# Editing a nanobody against a Pseudomonas protease inhibitor

The target is a Pseudomonas metalloprotease inhibitor of the AprI/Inh family, and the binder is a 125-residue nanobody.

Target sequence: MASSLLLPSRESLAGQWQLSVNDGSAQICVLELCVQAPTLAGDLQCAARLLGQQPGSWEPTPDGLWLFDQEGNGLVHLNRQGTRYTASGKRGELTFSRDVRD

Starting nanobody: EVQLLESGGGEVQPGGSLRLSCAASGFTLSDYYMSWYRQAPGKQREWVSTIFPSGSTRYAESVKGRFTISRDNAKNTLYLQMSSLRAEDTAVYYCAKLEFIENELGFPGLTPKYWGQGTLVTVKP

Predicted starting complex, target first:
Amino acid sequence: MASSLLLPSRESLAGQWQLSVNDGSAQICVLELCVQAPTLAGDLQCAARLLGQQPGSWEPTPDGLWLFDQEGNGLVHLNRQGTRYTASGKRGELTFSRDVRD
Amino acid sequence: EVQLLESGGGEVQPGGSLRLSCAASGFTLSDYYMSWYRQAPGKQREWVSTIFPSGSTRYAESVKGRFTISRDNAKNTLYLQMSSLRAEDTAVYYCAKLEFIENELGFPGLTPKYWGQGTLVTVKP
């Protein structure tokens, strides 16, 4: 297999996820990755506080996951790290996971 | 050195179809995220569609099911096939090359950096 062949299907990633930043805040944003469109649902206001702008959609990549706004901008590319997705930012590490022990 | 040249605009009646082209030079088009935007008279430029290097595609809600973004890598050309056109689709259409740009929060974001000059699409009332 090619090293970047493993593009997860939208169906395999769909469902409920948790978004947080390790900046000392206890804020956890519960979001739903919907296969259709594909859209985000759940606590989008919470997500906007962490991302600076409300996300509207998502898309897997071979090495991670995009969260997009509704204006065509990629808000963040999260890199795949095992069962979770992460990105570094000025306030710390942003983590997107389904496993509460992440 | 990066150039984007749009073409294919014109006048069309409601319900009609057009295909826009964006000839790219100075880079390999398939290596980059490429988008179409449009700007109607008196409005801000708005996103229409994006094609990923992988070939995955995204669309604004207002155009889903009516517009198709595609590319021909041998011709280094991006396309927007528009169908079921409506008066509200009247706009200057721009092709854009997107790049990774770290945002103010330090996240690796994606935003348009190079633009074409645009091609006018007029859908008659």
């Amino acid at each position: 297999m090619a090293s970047s062949l493993l593009l997860p299907s939208r169906e395999s990633l769909a469902g409920q996820w948790q978004l947080s930043v390790n900046d000392g805040s206890a804020q956890i944003c519960v979001l739903e990755l919907c296969v259709q469109a594909p859209t985000l649902a759940g606590d989008l206001q919470c997500a906007a506080r962490l991302l600076g702008q409300q996300p509207g959609s998502w898309e897997p990549t071979p090495d991670g996951l995009w969260l997009f706004d509704q204006e065509g901008n990629g808000l963040v590319h999260l890199n795949r790290q095992g069962t979770r997705y992460t990105a570094s930012g000025k306030r710390g590490e942003l983590t997107f996971s389904r496993d509460v022990r992440d | 050195e990066v150039q984007l040249l749009e073409s294919g605009g014109g006048e069309v009646q409601p319900g009609g179809s057009l295909r826009l082209s964006c000839a790219a030079s100075g880079f390999t088009l398939s290596d980059y995220y490429m988008s179409w935007y449009r700007q109607a008279p008196g409005k801000q430029r708005e996103w229409v569609s994006t094609i990923f290097p992988s070939g995955s595609t995204r669309y604004a809600e207002s155009v889903k099911g009516r517009f198709t973004i595609s590319r021909d890598n041998a011709k280094n050309t991006l396309y927007l096939q528009m169908s079921s056109l409506r008066a509200e689709d009247t706009a200057v259409y721009y092709c854009a090359k997107l790049e990774f740009i770290e945002n103010e929060l330090g996240f690796p974001g994606l935003t348009p950096k190079y633009w074409g000059q645009g091609t006018l699409v007029t859908v008659k009332p």

The site on the target spans strands carrying Glu59, Trp66, Phe68, Val76 and Leu94, loops around Gly72 and Lys90, and the helical Leu51. Numbering runs sequentially along each chain, without an antibody scheme. All structures and outcomes here are computed, and none is measured in a laboratory.

## Trial 1: F52H and L105G

Would F52H in CDR2 and L105G in CDR3 hurt how the nanobody sticks to its target?

Result: Yes, they are predicted to hurt badly, so the starting design stays. Binder Phe52 originally rests against target Glu59 and Phe68, while binder Leu105 meets target Leu51 and shares a backbone hydrogen bond with Lys90. The variant cannot be placed reliably. Both edits remove hydrophobic surface, a plausible cause, but their effects cannot be separated.

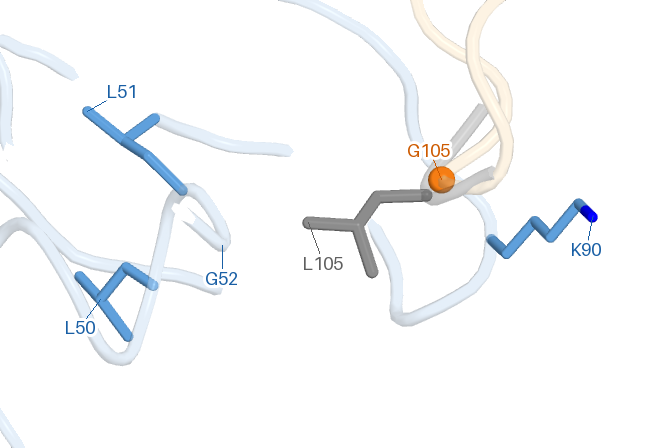
L105G overlaid on the earlier pose, with the old side chain gray, the new residue orange and target Leu51 and Lys90 blue. Here and below, any dashes link polar atoms that lie close in one sampled model; some don't hold up in repeat predictions, and the text doesn't count them.

## Trial 2: F107Y and P108V

Would you expect the CDR3 edits F107Y and P108V to destabilise the complex?

Result: No, the complex is likely stabilised, and both edits carry forward. Binder Tyr107 keeps the old ring's contacts with target Val76, Ser88, Gly89 and Leu94 but leaves Leu51. Binder Val108, like the proline, bonds backbone to backbone with target His77. Valine may suit pairing with a strand better, though the contacts single out neither edit.

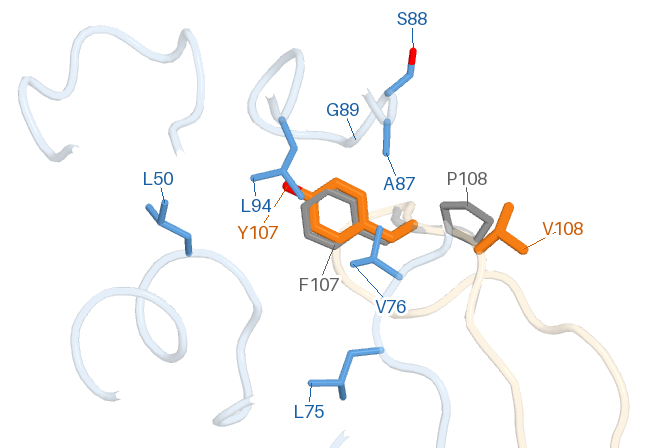
F107Y and P108V beside target Val76, Ser88, Gly89 and Leu94.

## Trial 3: L98I

If the CDR3 variant L98I were built, would it beat the best design so far?

Result: Probably not; it is predicted to fall far short and is dropped. Binder Leu98 only grazes target Gly72, and isoleucine makes no lasting contact. Binder Leu110 gains some packing, but hydrogen bonds from binder Asn103 and Thr111 to target Leu75 and Asn73 disappear. Branching nearer the backbone may disturb the loop from its base.

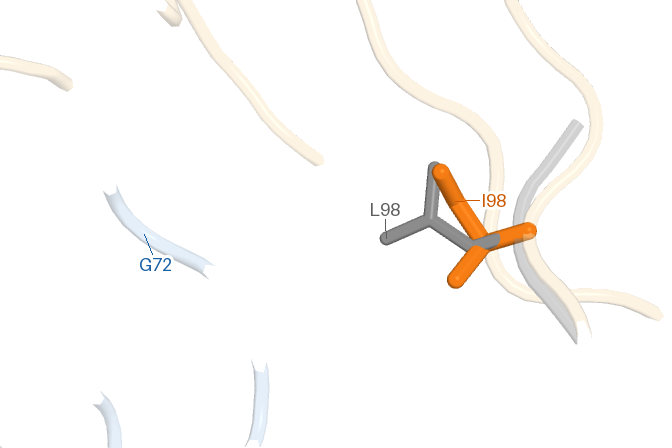
L98I near target Gly72.

## Trial 4: Y107Q

After Y107Q, does the nanobody bind more or less avidly?

Result: Much less avidly, the prediction suggests, so tyrosine stays. Its ring lies against target Val76, Ser88, Gly89 and Leu94, whereas the glutamine variant finds no dependable binding arrangement. A flexible, polar amide is probably a poor cover for this largely nonpolar patch.

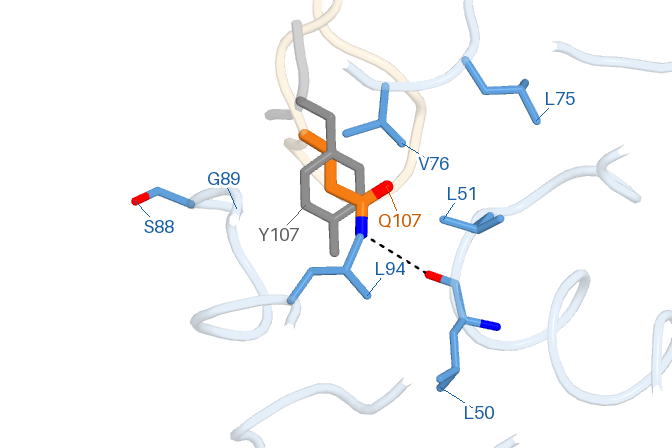
Y107Q with target Val76, Ser88, Gly89 and Leu94.

## Trial 5: L105V and G106L

Would L105V and G106L, neighbours in CDR3, loosen the binder's hold?

Result: Yes, a large loss is predicted, and neither is kept. Binder Val105 gives up leucine's packing with target Leu51 and its backbone bond to Lys90. Binder Leu106 takes over the Leu51 contact, where glycine merely skimmed target Ser88 through Lys90. The nanobody shifts and loses hydrogen bonds to target Leu75 and His77. Moving the bulk along the loop may pull its backbone out of alignment.

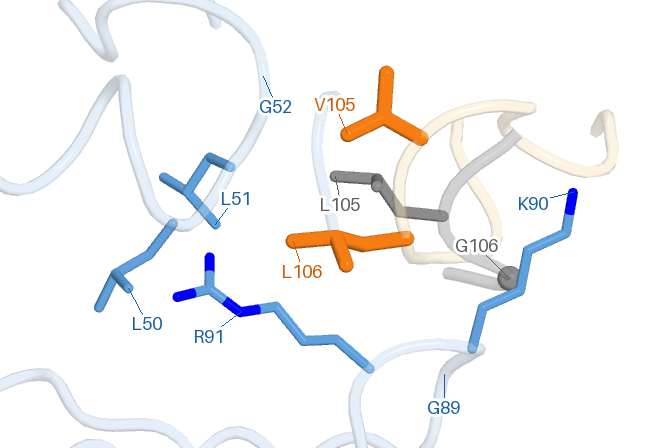
L105V and G106L near target Leu51, Gly89 and Lys90.

## Trial 6: L98P and L105S

Should L98P with L105S make the complex less stable?

Result: Yes, it is likely destabilised severely, and both are discarded. Beforehand, binder Leu98 brushes target Gly72 and binder Leu105 engages target Leu51 and Lys90. Afterwards, the placement is too uncertain to read. Proline could distort the base of CDR3, serine offers little hydrophobic surface, and either might be responsible.

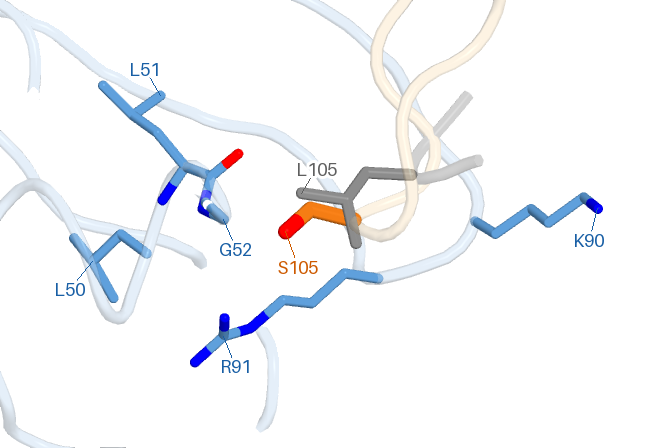
L105S beside target Leu51, Gly52 and Lys90.

## Trial 7: Y107W

Would a nanobody carrying Y107W outdo the best design so far?

Result: Probably not; weaker binding is predicted, and tyrosine remains. The larger ring leaves target Ser88, reaches Val21, Leu51 and Arg91, and hydrogen-bonds to the Leu50 backbone. Salt bridges also form with target Glu59 and Lys90. Yet binder Asn103, Glu104 and Leu105 lose their hydrogen bonds to target Leu75 and Lys90. Making room for tryptophan apparently costs the loop more than the new contacts repay.

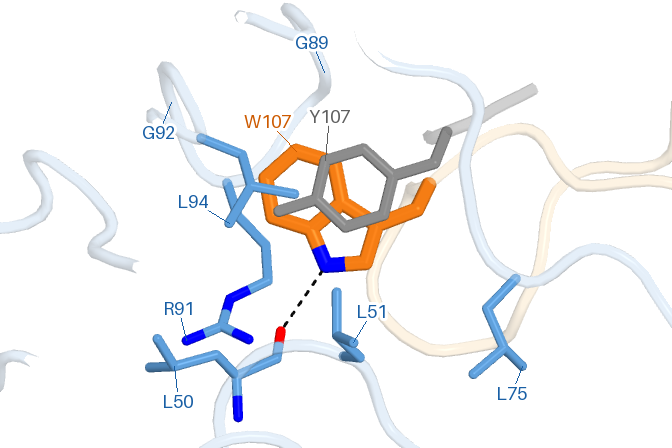
Y107W among target Leu50, Leu51, Arg91 and Leu94.

## Trial 8: F52T and Y107L

With F52T and Y107L, is binding tighter or looser?

Result: Far looser, as modelled, so both are left behind. Binder Thr52 loses phenylalanine's contacts with target Glu59, Trp66 and Phe68. Binder Leu107 meets target Leu51, Val76 and Leu94 but misses Ser88 and Gly89. Despite new contacts elsewhere, binder Tyr33 also releases target Trp66. Losing either aromatic ring could account for the decline.

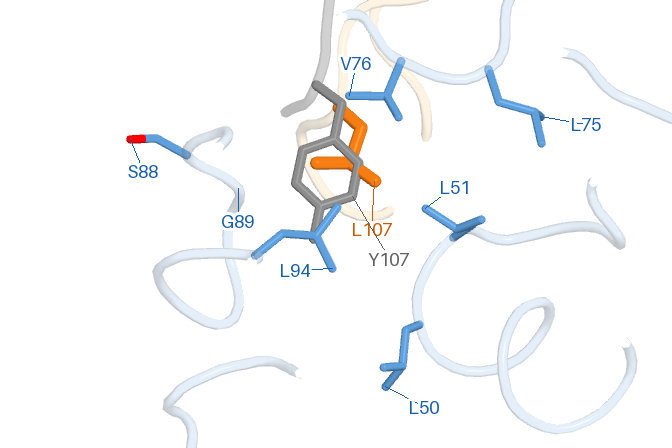
Y107L with target Leu51, Val76 and Leu94.

## Trial 9: R58Q

Would R58Q in CDR2 hurt how the binder sticks?

Result: No, it is actually predicted to help, and it joins the best design so far. Binder Arg58 hydrogen-bonds to target Ser57 and leans on Phe68. Glutamine keeps the Ser57 bond, packs against Pro38 instead, and adds bonds to target Glu59 and the Trp58 backbone. The backbone of binder Thr57 also bonds to target Arg10. An amide both donates and accepts hydrogen bonds, which probably suits this strand.

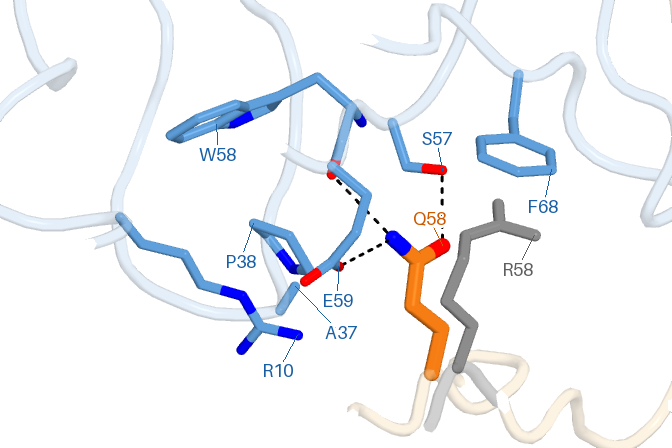
R58Q beside target Pro38, Ser57, Trp58 and Glu59.

## Trial 10: Y33F

Would you expect Y33F in CDR1 to destabilise the complex?

Result: No, stability likely stays about the same, and the edit is not adopted here. Binder Tyr33 both packs against and hydrogen-bonds to target Trp66. Phenylalanine forfeits the bond but touches both Trp66 and Phe68, suggesting that the ring matters more than its hydroxyl.

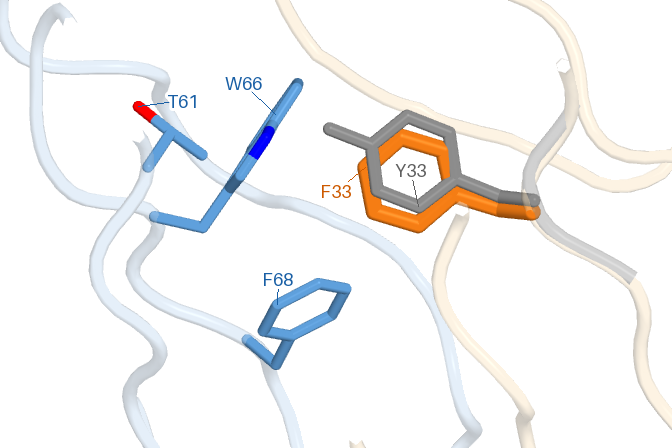
Y33F against target Trp66 and Phe68.

## Trial 11: Q58R, Y107F, V108P and G109A

Would a variant combining Q58R, Y107F, V108P and G109A beat the best design so far?

Result: Probably not; its predicted binding is far weaker, and it is set aside. This is the starting design plus G109A. Binder Arg58 lacks glutamine's bonds to target Trp58 and Glu59, and binder Pro108 loses the backbone bond to target His77. Contacts at binder positions 107 and 109 are unchanged. The lost bonds plausibly contribute, although no edit is isolated.

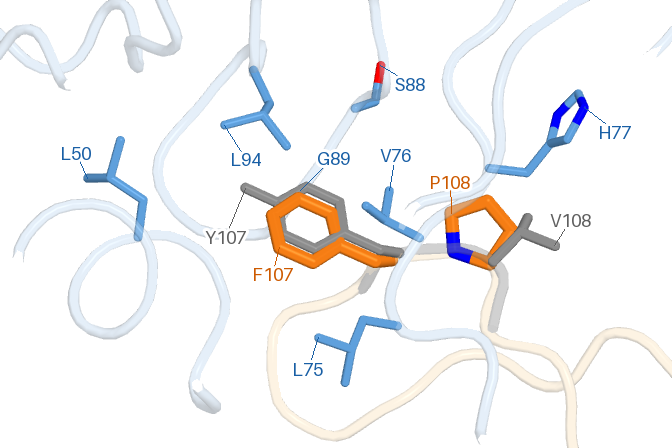
Y107F and V108P near target Val76, His77, Ser88 and Leu94.

## Trial 12: G109A

After G109A alone, does the nanobody bind more or less avidly?

Result: Apparently neither; predicted binding looks unchanged, so the best design so far stands. Glycine and alanine at this CDR3 position both lightly brush target Trp66, Gly74 and Leu75. There seems to be room for a methyl group, so G109A by itself is unlikely to explain the previous loss.

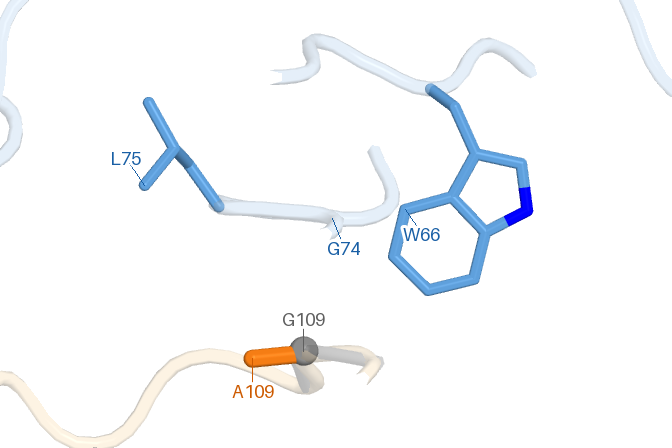
G109A beside target Trp66, Gly74 and Leu75.

## Trial 13: L105D and G106Y

Would L105D and G106Y weaken the binder's grip?

Result: Yes, they are predicted to weaken it greatly, and both are dropped. Binder Leu105 and Gly106 sit by target Leu51 and the Lys90 loop, but no trustworthy complex emerges for their replacements. Aspartate brings charge to a hydrophobic contact, and tyrosine adds bulk where there is no side chain. Either could unseat the loop.

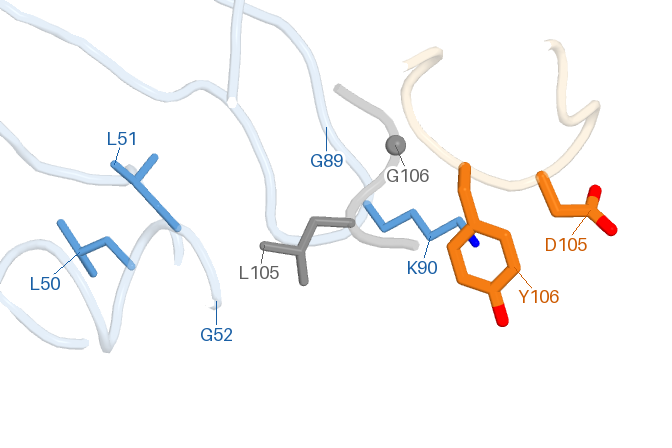
L105D and G106Y overlaid on the earlier pose, with target Leu51, Gly89 and Lys90.

## Trial 14: Y33E, Q58D, Y107I and V108S

Do you expect Y33E, Q58D, Y107I and V108S to unsettle the complex?

Result: Yes, it is likely much less stable, and none is retained. The original residues engage target Trp66, Glu59, the Val76 patch and His77, respectively, while the variant has no reliable placement. It sheds aromatic rings and could set aspartate against the like-charged target Glu59, but these possible causes cannot be untangled.

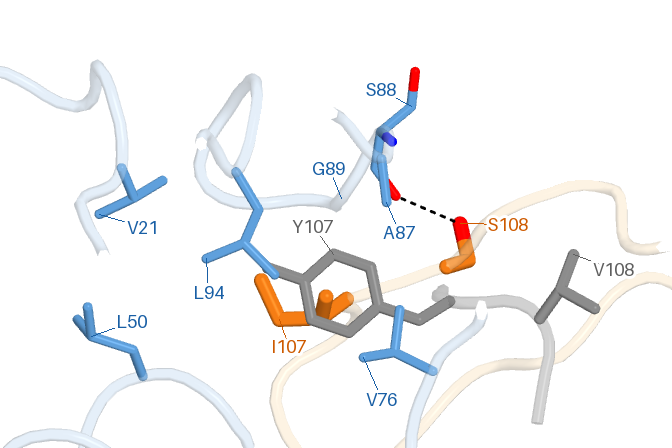
Y107I and V108S with target Val76, Ala87, Ser88 and Leu94.

## Trial 15: Q58W and P112Y

If built, would Q58W with P112Y bind better than the best design so far?

Result: Probably not; the pair is predicted to fall far behind and is rejected. Binder Trp58 lies against target Ser57, Phe68 and Gly72 but makes none of glutamine's hydrogen bonds. In CDR3, Tyr112 only grazes target Asn73, as proline does. The contacts point toward the lost polar network, though an indirect effect of P112Y remains possible.

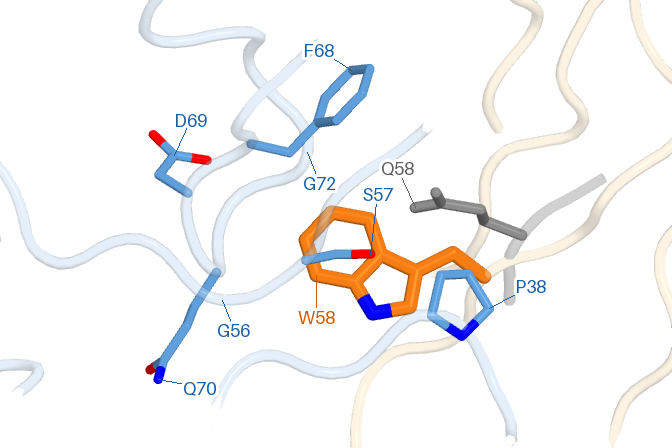
Q58W near target Pro38, Ser57, Phe68 and Gly72.

## Trial 16: S54T

Does S54T in CDR2 make binding stronger or weaker?

Result: Neither, by the prediction, and serine stays. Binder Ser54 scarcely reaches target Leu7, whereas threonine, with its extra methyl group, packs against Leu7 and Pro62. Packing with target Ala37 and His77 fades elsewhere, perhaps offsetting the gain.

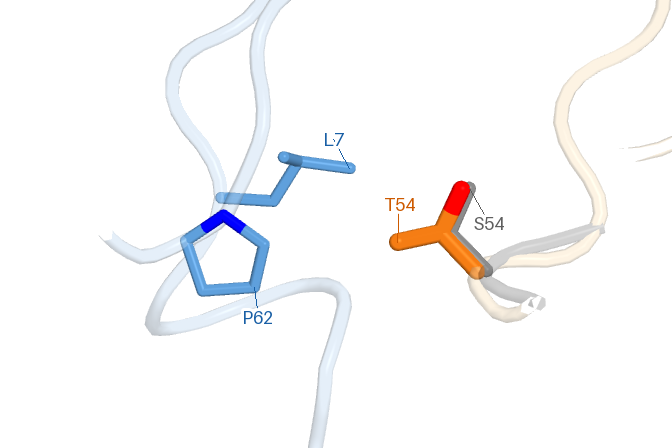
S54T beside target Leu7 and Pro62.

## Trial 17: Y33F, L98H, G109A and L110S

Would Y33F, L98H, G109A and L110S together hurt how the binder sticks?

Result: No, they are predicted to help, and all four carry forward. Binder Phe33 again trades its hydrogen bond to target Trp66 for contact with Phe68. In CDR3, Ser110 gives up leucine's contact with Phe68 but keeps Trp66 and the backbone bond to target Gly74. Binder His98 and Ala109, like their predecessors, hardly touch the target.

Y33F and G109A are each neutral alone, so the gain may come from the other edits or from the combination. The contacts do not settle which.

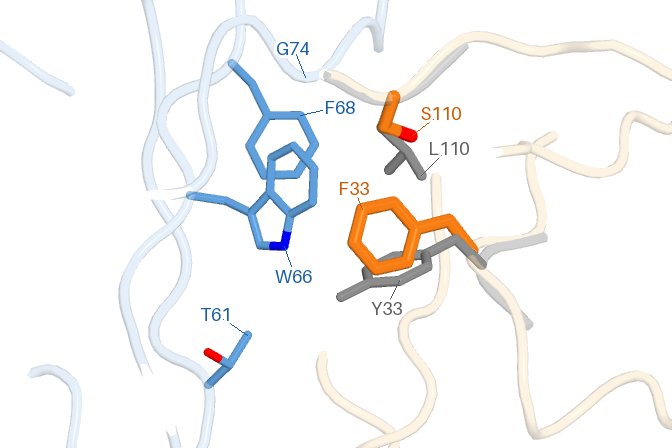
L110S and Y33F around target Trp66, Phe68 and Gly74.

## Trial 18: L105Y and T111L

Would you expect L105Y and T111L in CDR3 to destabilise the complex?

Result: No, stability likely stays level, and the pair is not taken up. Binder Tyr105 preserves leucine's packing with target Leu51 and its backbone bond to Lys90, and also reaches Gly52. Binder Leu111 rests on target Asn73, which threonine only skims. Position 105 seems to accept another large side chain when those original contacts survive.

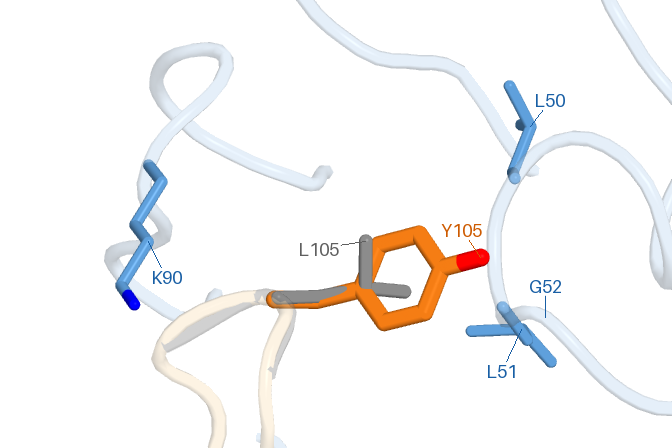
L105Y with target Leu51, Gly52 and Lys90.

## Trial 19: Q58R, F100P, V108P and S110L

Would a variant with Q58R, F100P, V108P and S110L outperform the best design so far?

Result: Probably not; predicted binding is far weaker, and the edits are discarded. In CDR3, Pro100 loses phenylalanine's packing against target Trp66. Binder Arg58 forms a salt bridge with target Glu59 but loses the Ser57 bond and approaches the positively charged target Arg10. Binder Pro108 and Leu110 keep their backbone bonds. The missing ring and the charge repulsion are both plausible causes, and neither is isolated.

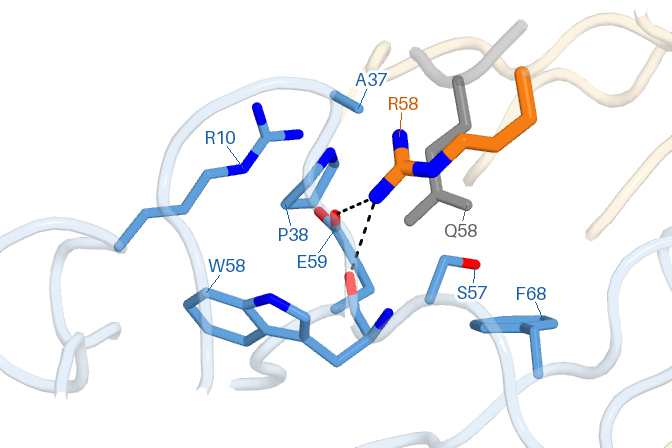
Q58R among target Arg10, Pro38, Trp58 and Glu59.

## The resulting design

The best design overall comes from trial 17 and is predicted to bind far better than the start, with a confidently modelled interface. It carries Y33F, R58Q, L98H, F107Y, P108V, G109A and L110S.

Final sequence: EVQLLESGGGEVQPGGSLRLSCAASGFTLSDYFMSWYRQAPGKQREWVSTIFPSGSTQYAESVKGRFTISRDNAKNTLYLQMSSLRAEDTAVYYCAKHEFIENELGYVASTPKYWGQGTLVTVKP

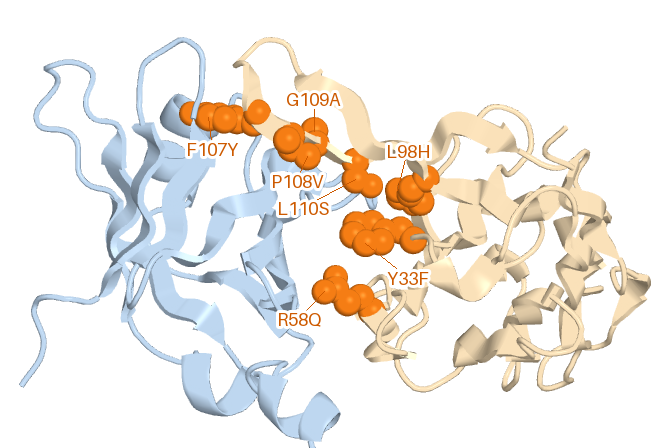
The whole final complex, with the target pale blue, the binder pale orange and side chains that differ from the start as orange spheres.

## What this target wants from a binder

The predictions favor aromatic cover for the target's hydrophobic surfaces. Binder Phe33, Phe52 and Phe100 gather around target Trp66 and Phe68, while binder Tyr107 covers target Val76 and Leu94. Binder position 105 suits leucine or tyrosine against target Leu51.

They also favor well-placed hydrogen bonds. Glutamine at binder position 58, facing target Ser57 through Glu59, is the only edit that improves the design on its own. The CDR3 backbone at Leu105, Val108 and Ser110 pairs with target Lys90, His77 and Gly74, and framework Tyr37 and Trp47 meet the target's Glu71 loop.

The predictions argue against glutamine or tryptophan at binder position 107 and isoleucine at 98. More tentatively, since these edits come in combinations, they disfavor small or charged residues at 105, bulk at 106, and removing the rings at 33, 52 or 100. Extra contacts alone do not ensure better predicted binding, especially when they displace the hydrogen bonds that hold CDR3 against the target.